# A nanobody against C. elegans GST-36

Target, the C-terminal domain of the probable glutathione S-transferase gst-36 from Caenorhabditis elegans: NAVDCARLDMIAEVIQEFMSSSGMGKFSRVLLGMIQANKEQFFKENVLPDVEKYAPIVEKFLLENGNNGLLLGDRETWVDVFAAESFSKLIDYGSPDALDAYPHILALINRVFNHPNIKKYVSQRKATPA

Starting nanobody (VHH): QVKLEESGGGSVQTGGSLRLTCAASGRTSDIGAMGWFRQAPGKEREFVSGIIFYRGRTGYADSVKGRFTISRDNAKNTVDLQMNSLKPEDTAIYYCAAADTFSGKFFRPEFAYWGQGTQVTVSS

A model of the two together, with the target as the first chain:
Amino acid sequence: NAVDCARLDMIAEVIQEFMSSSGMGKFSRVLLGMIQANKEQFFKENVLPDVEKYAPIVEKFLLENGNNGLLLGDRETWVDVFAAESFSKLIDYGSPDALDAYPHILALINRVFNHPNIKKYVSQRKATPA
Amino acid sequence: QVKLEESGGGSVQTGGSLRLTCAASGRTSDIGAMGWFRQAPGKEREFVSGIIFYRGRTGYADSVKGRFTISRDNAKNTVDLQMNSLKPEDTAIYYCAAADTFSGKFFRPEFAYWGQGTQVTVSS
Repeated sequence: NAVDCARLDMIAEVIQEFMSSSGMGKFSRVLLGMIQANKEQFFKENVLPDVEKYAPIVEKFLLENGNNGLLLGDRETWVDVFAAESFSKLIDYGSPDALDAYPHILALINRVFNHPNIKKYVSQRKATPA
Repeated sequence: QVKLEESGGGSVQTGGSLRLTCAASGRTSDIGAMGWFRQAPGKEREFVSGIIFYRGRTGYADSVKGRFTISRDNAKNTVDLQMNSLKPEDTAIYYCAAADTFSGKFFRPEFAYWGQGTQVTVSS
């Protein structure tokens, strides 16, 4: 319905804003050597501040949806996959403890990557660095 | 609740092999990691091997690297420990353990669910 569509768009916009933020938006280029920087230092000094800005918002969306492991409704939607793929880069390419303060985001990542249908969908799209 | 059942323990000679299996049942949807611990008489329980369900990341104690292999079967909710080149020092009760995604840290989970244990005995 219209309320669900508007909420879905809002959730997607927050995730997109995170992925295009000043630190996170450069992360893939630092990882690929296109921006000359110490990768560990760049992550701590530039990426984590963006995580601290956006991750609490996404965590709150998860809590507000009845704490059912999803961002919206009672069935997985594309924003769940988008969030899981976006935030998983932090633990894959940043540090394993990057999301320790956001257990509901971690649960979403675990759910999306281990759900049979979502694993198949994700594997067909081939993973790419940020 | 999560229930864990170990199987596959027993007695073997030095150099032999055993395969342990842990089956998880009950409320398993939030389980994010499973692993094996062991306890020899008079010693503290020690980590042997674990698997983080996210991307299948495995870990091993230094004493078993290259000899033991942990694997997971998603469809059956089971985790296996293949133990090769067994030594008398591997003699212990082996416990299966599991952690949900909210216990401890994602890649350093705190194991809250435990099996009853299965005896592994390695003779000279």

The site was a mostly helical surface with nonpolar patches between polar residues. From the binder's CDR2, Y54 lay against target I91, D92, I109 and F113 and hydrogen-bonded to D92, while R55 formed a salt bridge with D92 and touched F113. In CDR3, T101 met target N110, F102 covered P103, H104 and A107, F106 rested on I91, L106 and N110, and F107 reached I91 and P96.

Nothing was tested at the bench: all structures and effects on binding here were computed. Residues are numbered sequentially along each chain, not by an antibody scheme. Each design was made from, and compared with, the best one so far, called the parent.

## CDR1 and CDR3 around target N110 and P96

The binder replacements G32Y and F107D together were predicted to impair binding severely. In the parent, G32 in CDR1 had only grazed target N110, and F107 in CDR3 had covered the nonpolar I91 and P96. The new design could not be placed on the target with confidence. Tyrosine may have crowded N110, and aspartate would suit a nonpolar patch poorly, but the two effects could not be separated.

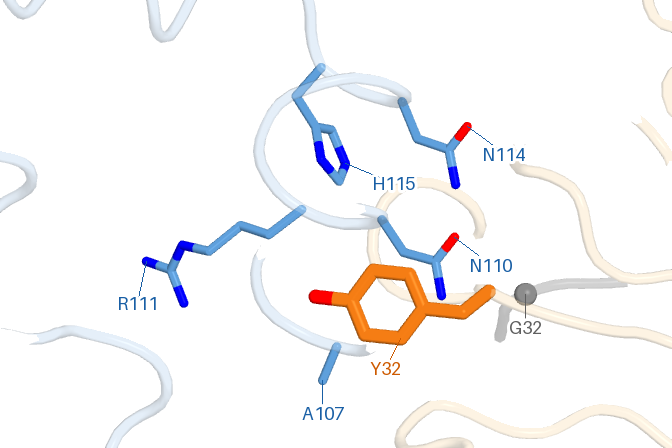
G32Y near target A107, N110 and R111, with the old side chain in gray, the new one in orange and the target's residues in blue. Throughout, dashed lines are the polar contacts of just the one model drawn; the description keeps to bonds found in a majority of the models.

F107W, made alone, ranked far lower than the parent. Tryptophan preserved the aromatic character of the ring that had lain on target I91 and P96, yet no reliable pose emerged. Its larger ring system may not have fitted this arrangement of the loop. The starting sequence remained the parent.

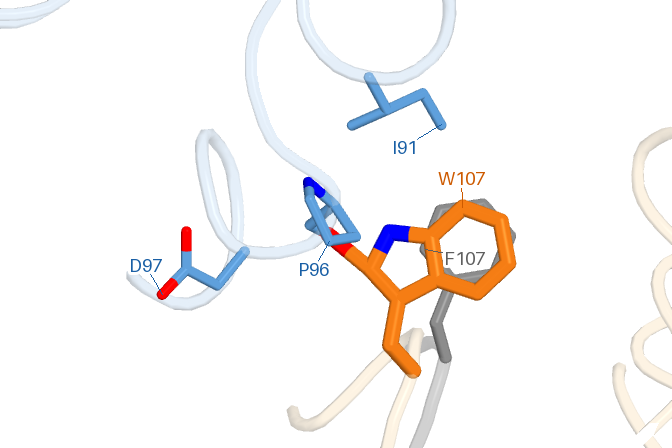
F107W beside target I91, P96 and D97.

With D100L and G104S in CDR3, predicted binding was much stronger. Neither original residue had kept a steady contact with the target. Now the binder's L100 brushed target A107, and S104 settled against P96 and D97, hydrogen-bonding to the target's D100, including through its backbone. A small hydroxyl side chain is a natural partner for such an acidic loop, and removing the binder's aspartate may also have eased repulsion.

The pose shifted as well. The binder's T101 left target N110 to rest on P103 and hydrogen-bond to its backbone, F102 gave up P103 and H104, and the backbone of S29 gained a hydrogen bond to target H115. Neither replacement could be credited alone, and both were carried forward.

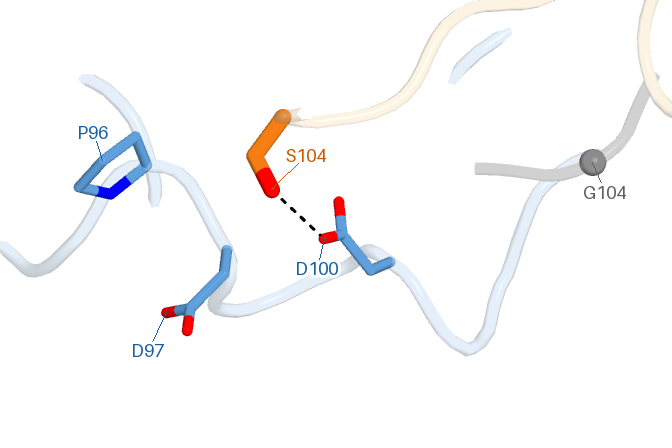
G104S with target P96, D97 and D100, the old binder laid onto the new pose.

## CDR1 beside target H115

S29F was predicted to improve binding. The serine had held target H115 only through its backbone. Phenylalanine kept that hydrogen bond and added a ring that lay against target R111, H115 and I118. An aromatic face can cover histidine, isoleucine and the long stem of arginine, so the gain probably came from burying more surface at an existing anchor. This design became the parent.

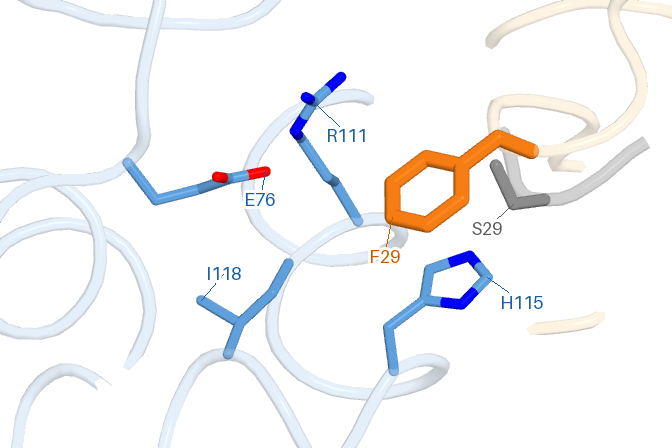
S29F among target E76, R111, H115 and I118.

## CDR3 and CDR2 around target D100 and D92

The pair F102L and S104A was computed to be strongly unfavorable. The parent's F102 by now sat on target I91, L106 and N110, while S104 was hydrogen-bonded to target D100. Leucine removed the flat ring and alanine removed the hydroxyl, and the design had no dependable pose. Either loss could have been responsible.

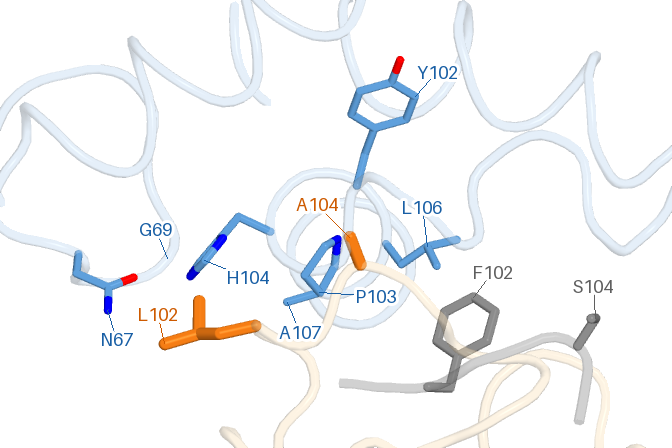
F102L and S104A near target P103, H104, L106 and A107, the variant laid onto the parent's pose.

R55S with S103I was expected to hurt badly. The binder's R55 had formed the salt bridge with target D92, whereas the short, neutral serine made no lasting contact. S103 had hydrogen-bonded to target D100, but the isoleucine lay against F113 in a different pose. Losing the charge pair, adding bulk to CDR3, or both may have displaced the binder.

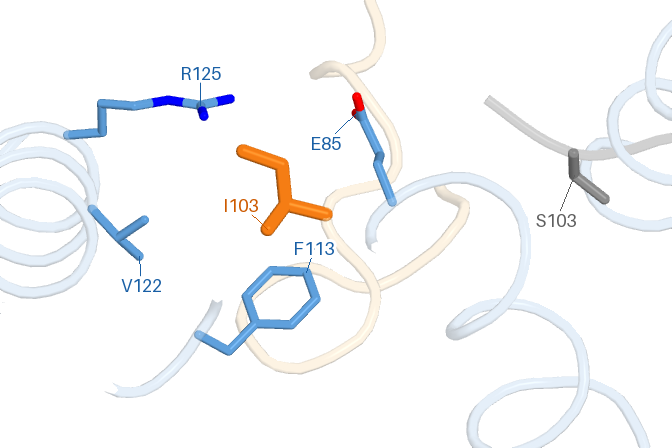
S103I with target E85, F113, V122 and R125, the old binder laid onto the new pose.

## Target N110 and the flank of CDR3

The design carrying G32A ranked higher. Where glycine had scarcely reached target N110, alanine's methyl group fitted against it. The methyl probably filled a small gap, and it may also have steadied CDR1, since alanine allows fewer backbone conformations than glycine. The gain came even though the binder's S103 lost its hydrogen bond to target D100. G32A was carried forward.

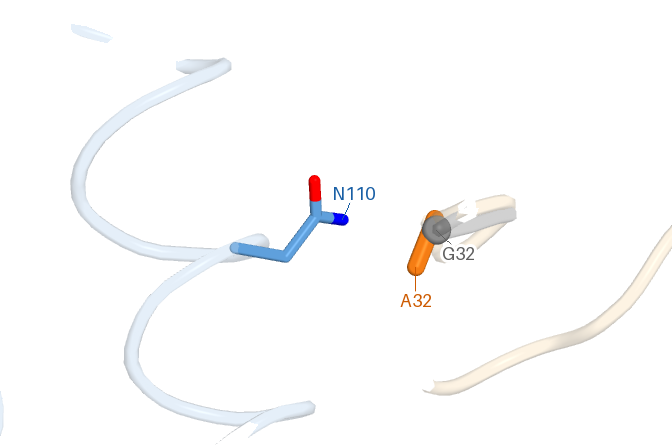
G32A next to target N110.

A112D left predicted binding essentially unchanged. This CDR3 position had no steady contact with the target as either alanine or aspartate, so the added charge apparently had nothing there to attract or repel. The parent was kept.

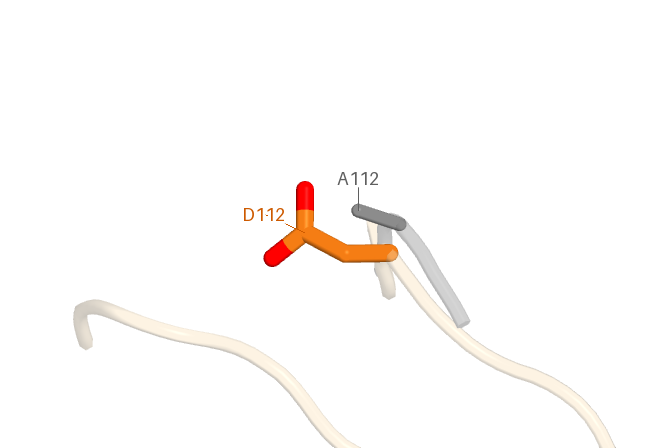
A112D, with no target residue close enough to be drawn.

A32L was predicted to impair binding greatly. Alanine had fitted against target N110, but with leucine no trustworthy pose was found. The space seemed to have room for a methyl and little more, a reading consistent with the earlier design containing G32Y.

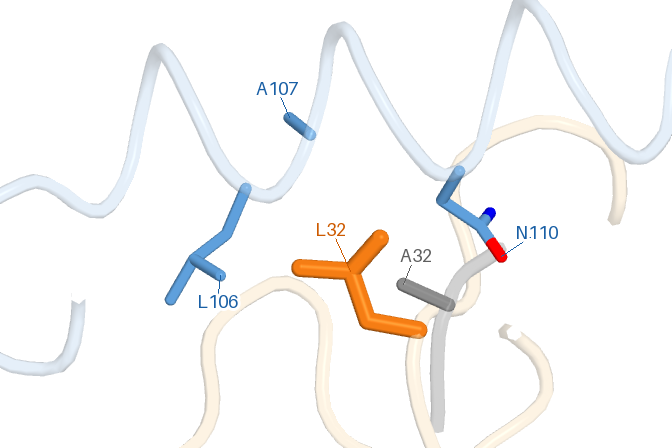
A32L beside target L106, A107 and N110.

## CDR3 around target D100 and L106

S103A combined with R108G ranked about level with the parent and was not adopted. Alanine skimmed target D100 and L106 just as the serine had, and position 108 made no regular contact as arginine or glycine. The hydroxyl at 103 therefore seemed dispensable in this parent.

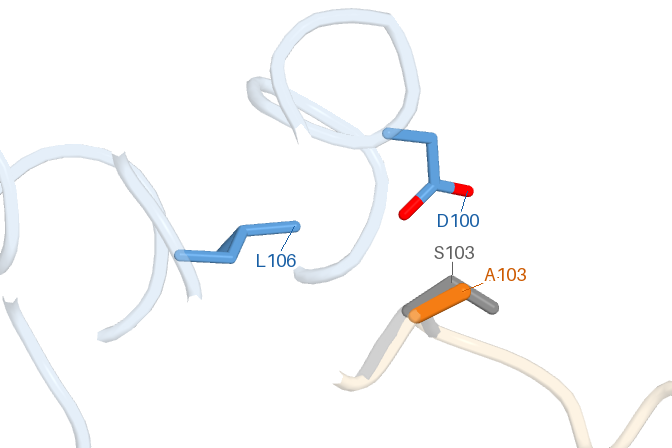
S103A near target D100 and L106.

For S103L, predicted binding was much weaker. Leucine lost even the serine's light touch on target D100 and L106. The effects spread: the binder's T101 lost its packing on target A107 and its hydrogen bond to that residue's backbone, and F29 came away from I118. A bulky side chain here probably disturbed how the binder was seated, which could also have contributed in the S103I design.

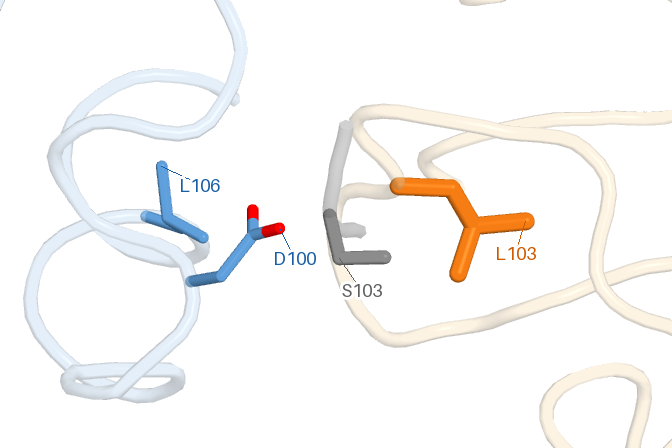
S103L near target D100 and L106.

S103A together with E110P was computed to be roughly neutral. Alanine again made only glancing contact with target D100 and L106, and the binder's position 110 had no steady partner as glutamate or proline. Even a backbone-restricting residue seemed tolerated in this part of CDR3, but the parent stayed as it was.

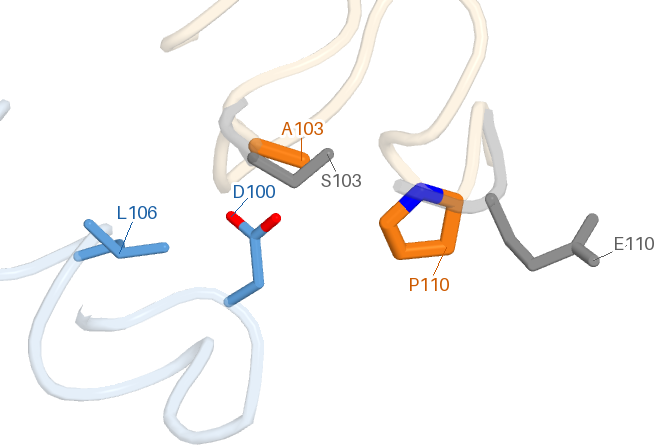
The design with S103A and E110P, drawn with target D100 and L106.

## The surface around target I91

F102I was expected to hurt considerably. Phenylalanine had spanned target I91, L106 and N110, whereas isoleucine reached only L106. The neighboring T101 again lost its hold on target A107. The binder's Y54 gained packing and a hydrogen bond with target S88, but these did not compensate. Nonpolar character alone was apparently insufficient without the ring's reach.

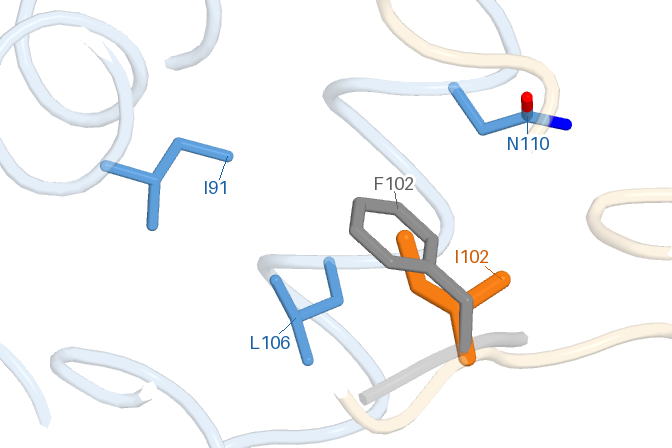
F102I with target I91, L106 and N110.

F102V ranked far below the parent. Valine is smaller still, and once it replaced the ring on target I91, L106 and N110, the binder had no confident placement. Together with F102I, and in keeping with the design containing F102L, this suggested that the patch called for a broad, flat side chain.

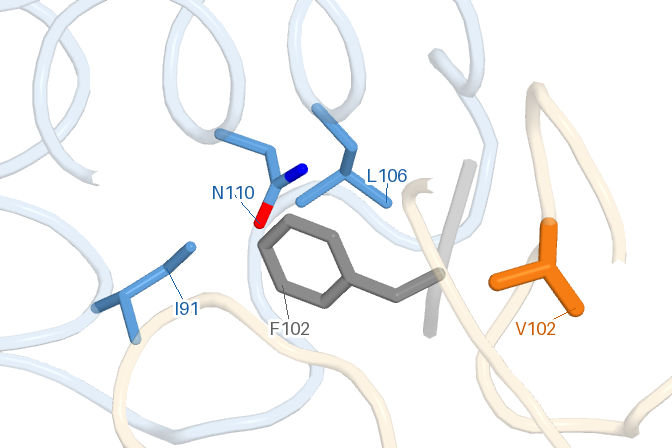
F102V with target I91, L106 and N110.

The combination of R55I and S103W was computed to be highly unfavorable. Isoleucine could not reproduce arginine's salt bridge with target D92, and tryptophan put a large ring where serine had just skirted D100 and L106. No reliable pose resulted. Because R55 was replaced only alongside a bulky residue at 103, its own contribution remained uncertain.

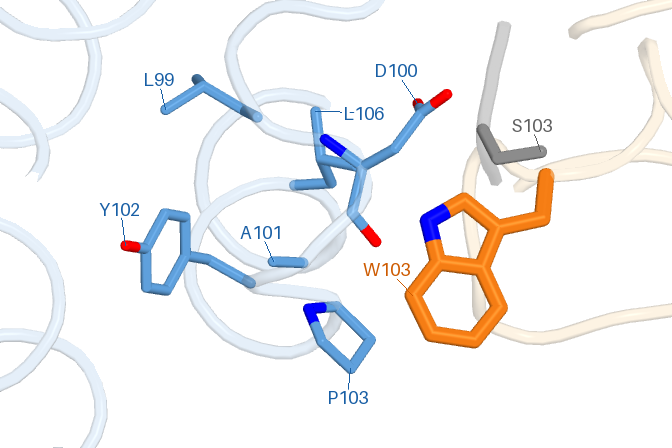
S103W near target L99, D100, P103 and L106, the variant laid onto the parent's pose.

## CDR1 around target R111 and I118

F29Y made no appreciable difference to predicted binding. Like phenylalanine, tyrosine lay on target R111 and H115 and kept the backbone hydrogen bond to H115. It no longer touched I118, and its hydroxyl gained no hydrogen bond to the target. The shared ring seemed to be what mattered, and F29 was retained.

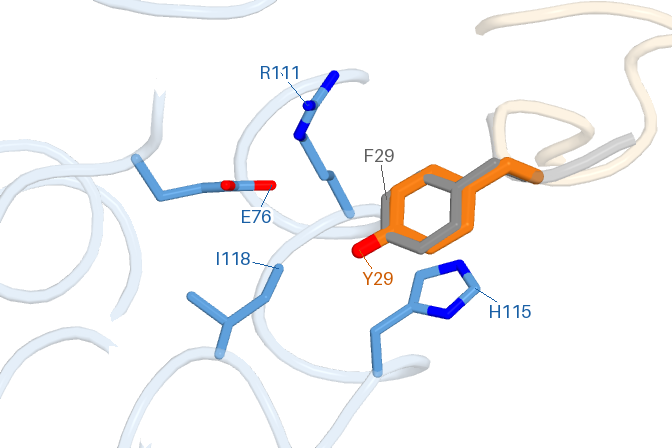
F29Y among target E76, R111, H115 and I118.

## The interface as a whole

The best design carried S29F, G32A, D100L and G104S. It ranked far higher than the starting nanobody, and its interface was predicted with confidence.

Its sequence: QVKLEESGGGSVQTGGSLRLTCAASGRTFDIAAMGWFRQAPGKEREFVSGIIFYRGRTGYADSVKGRFTISRDNAKNTVDLQMNSLKPEDTAIYYCAAALTFSSKFFRPEFAYWGQGTQVTVSS

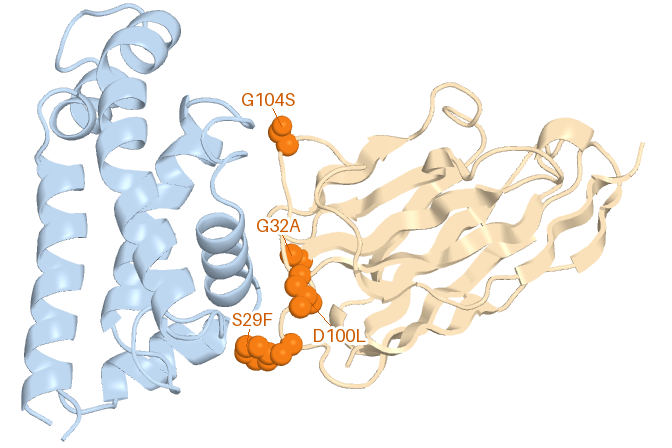
The whole complex, with the target in pale blue, the binder in pale orange and the side chains that differ from the start as orange spheres.

The predictions favored aromatic rings on separate patches of this target: phenylalanine at binder position 102 across I91, L106 and N110, and phenylalanine or tyrosine at 29 against R111 and H115. The binder's Y54, never varied, covered target I91, I109 and F113.

Polar contacts surrounded these rings. The binder's Y54 and R55 engaged target D92, D30 formed a salt bridge with R111, the backbone of I31 bonded to N110, and T101 bonded to the backbone of P103 and A107. Serine at 104, facing the target's acidic D100, was favored as a pair with leucine at binder position 100.

Tight positions were predicted to need small side chains: alanine at 32 against target N110, and serine or alanine at 103. Binder positions 108, 110 and 112 offered no gain with the residues tried. The predictions argued against bulk at 32 or 103, aliphatic replacements for F102, tryptophan at 107 in the starting pose and, less certainly, giving up the salt bridge from R55 to target D92.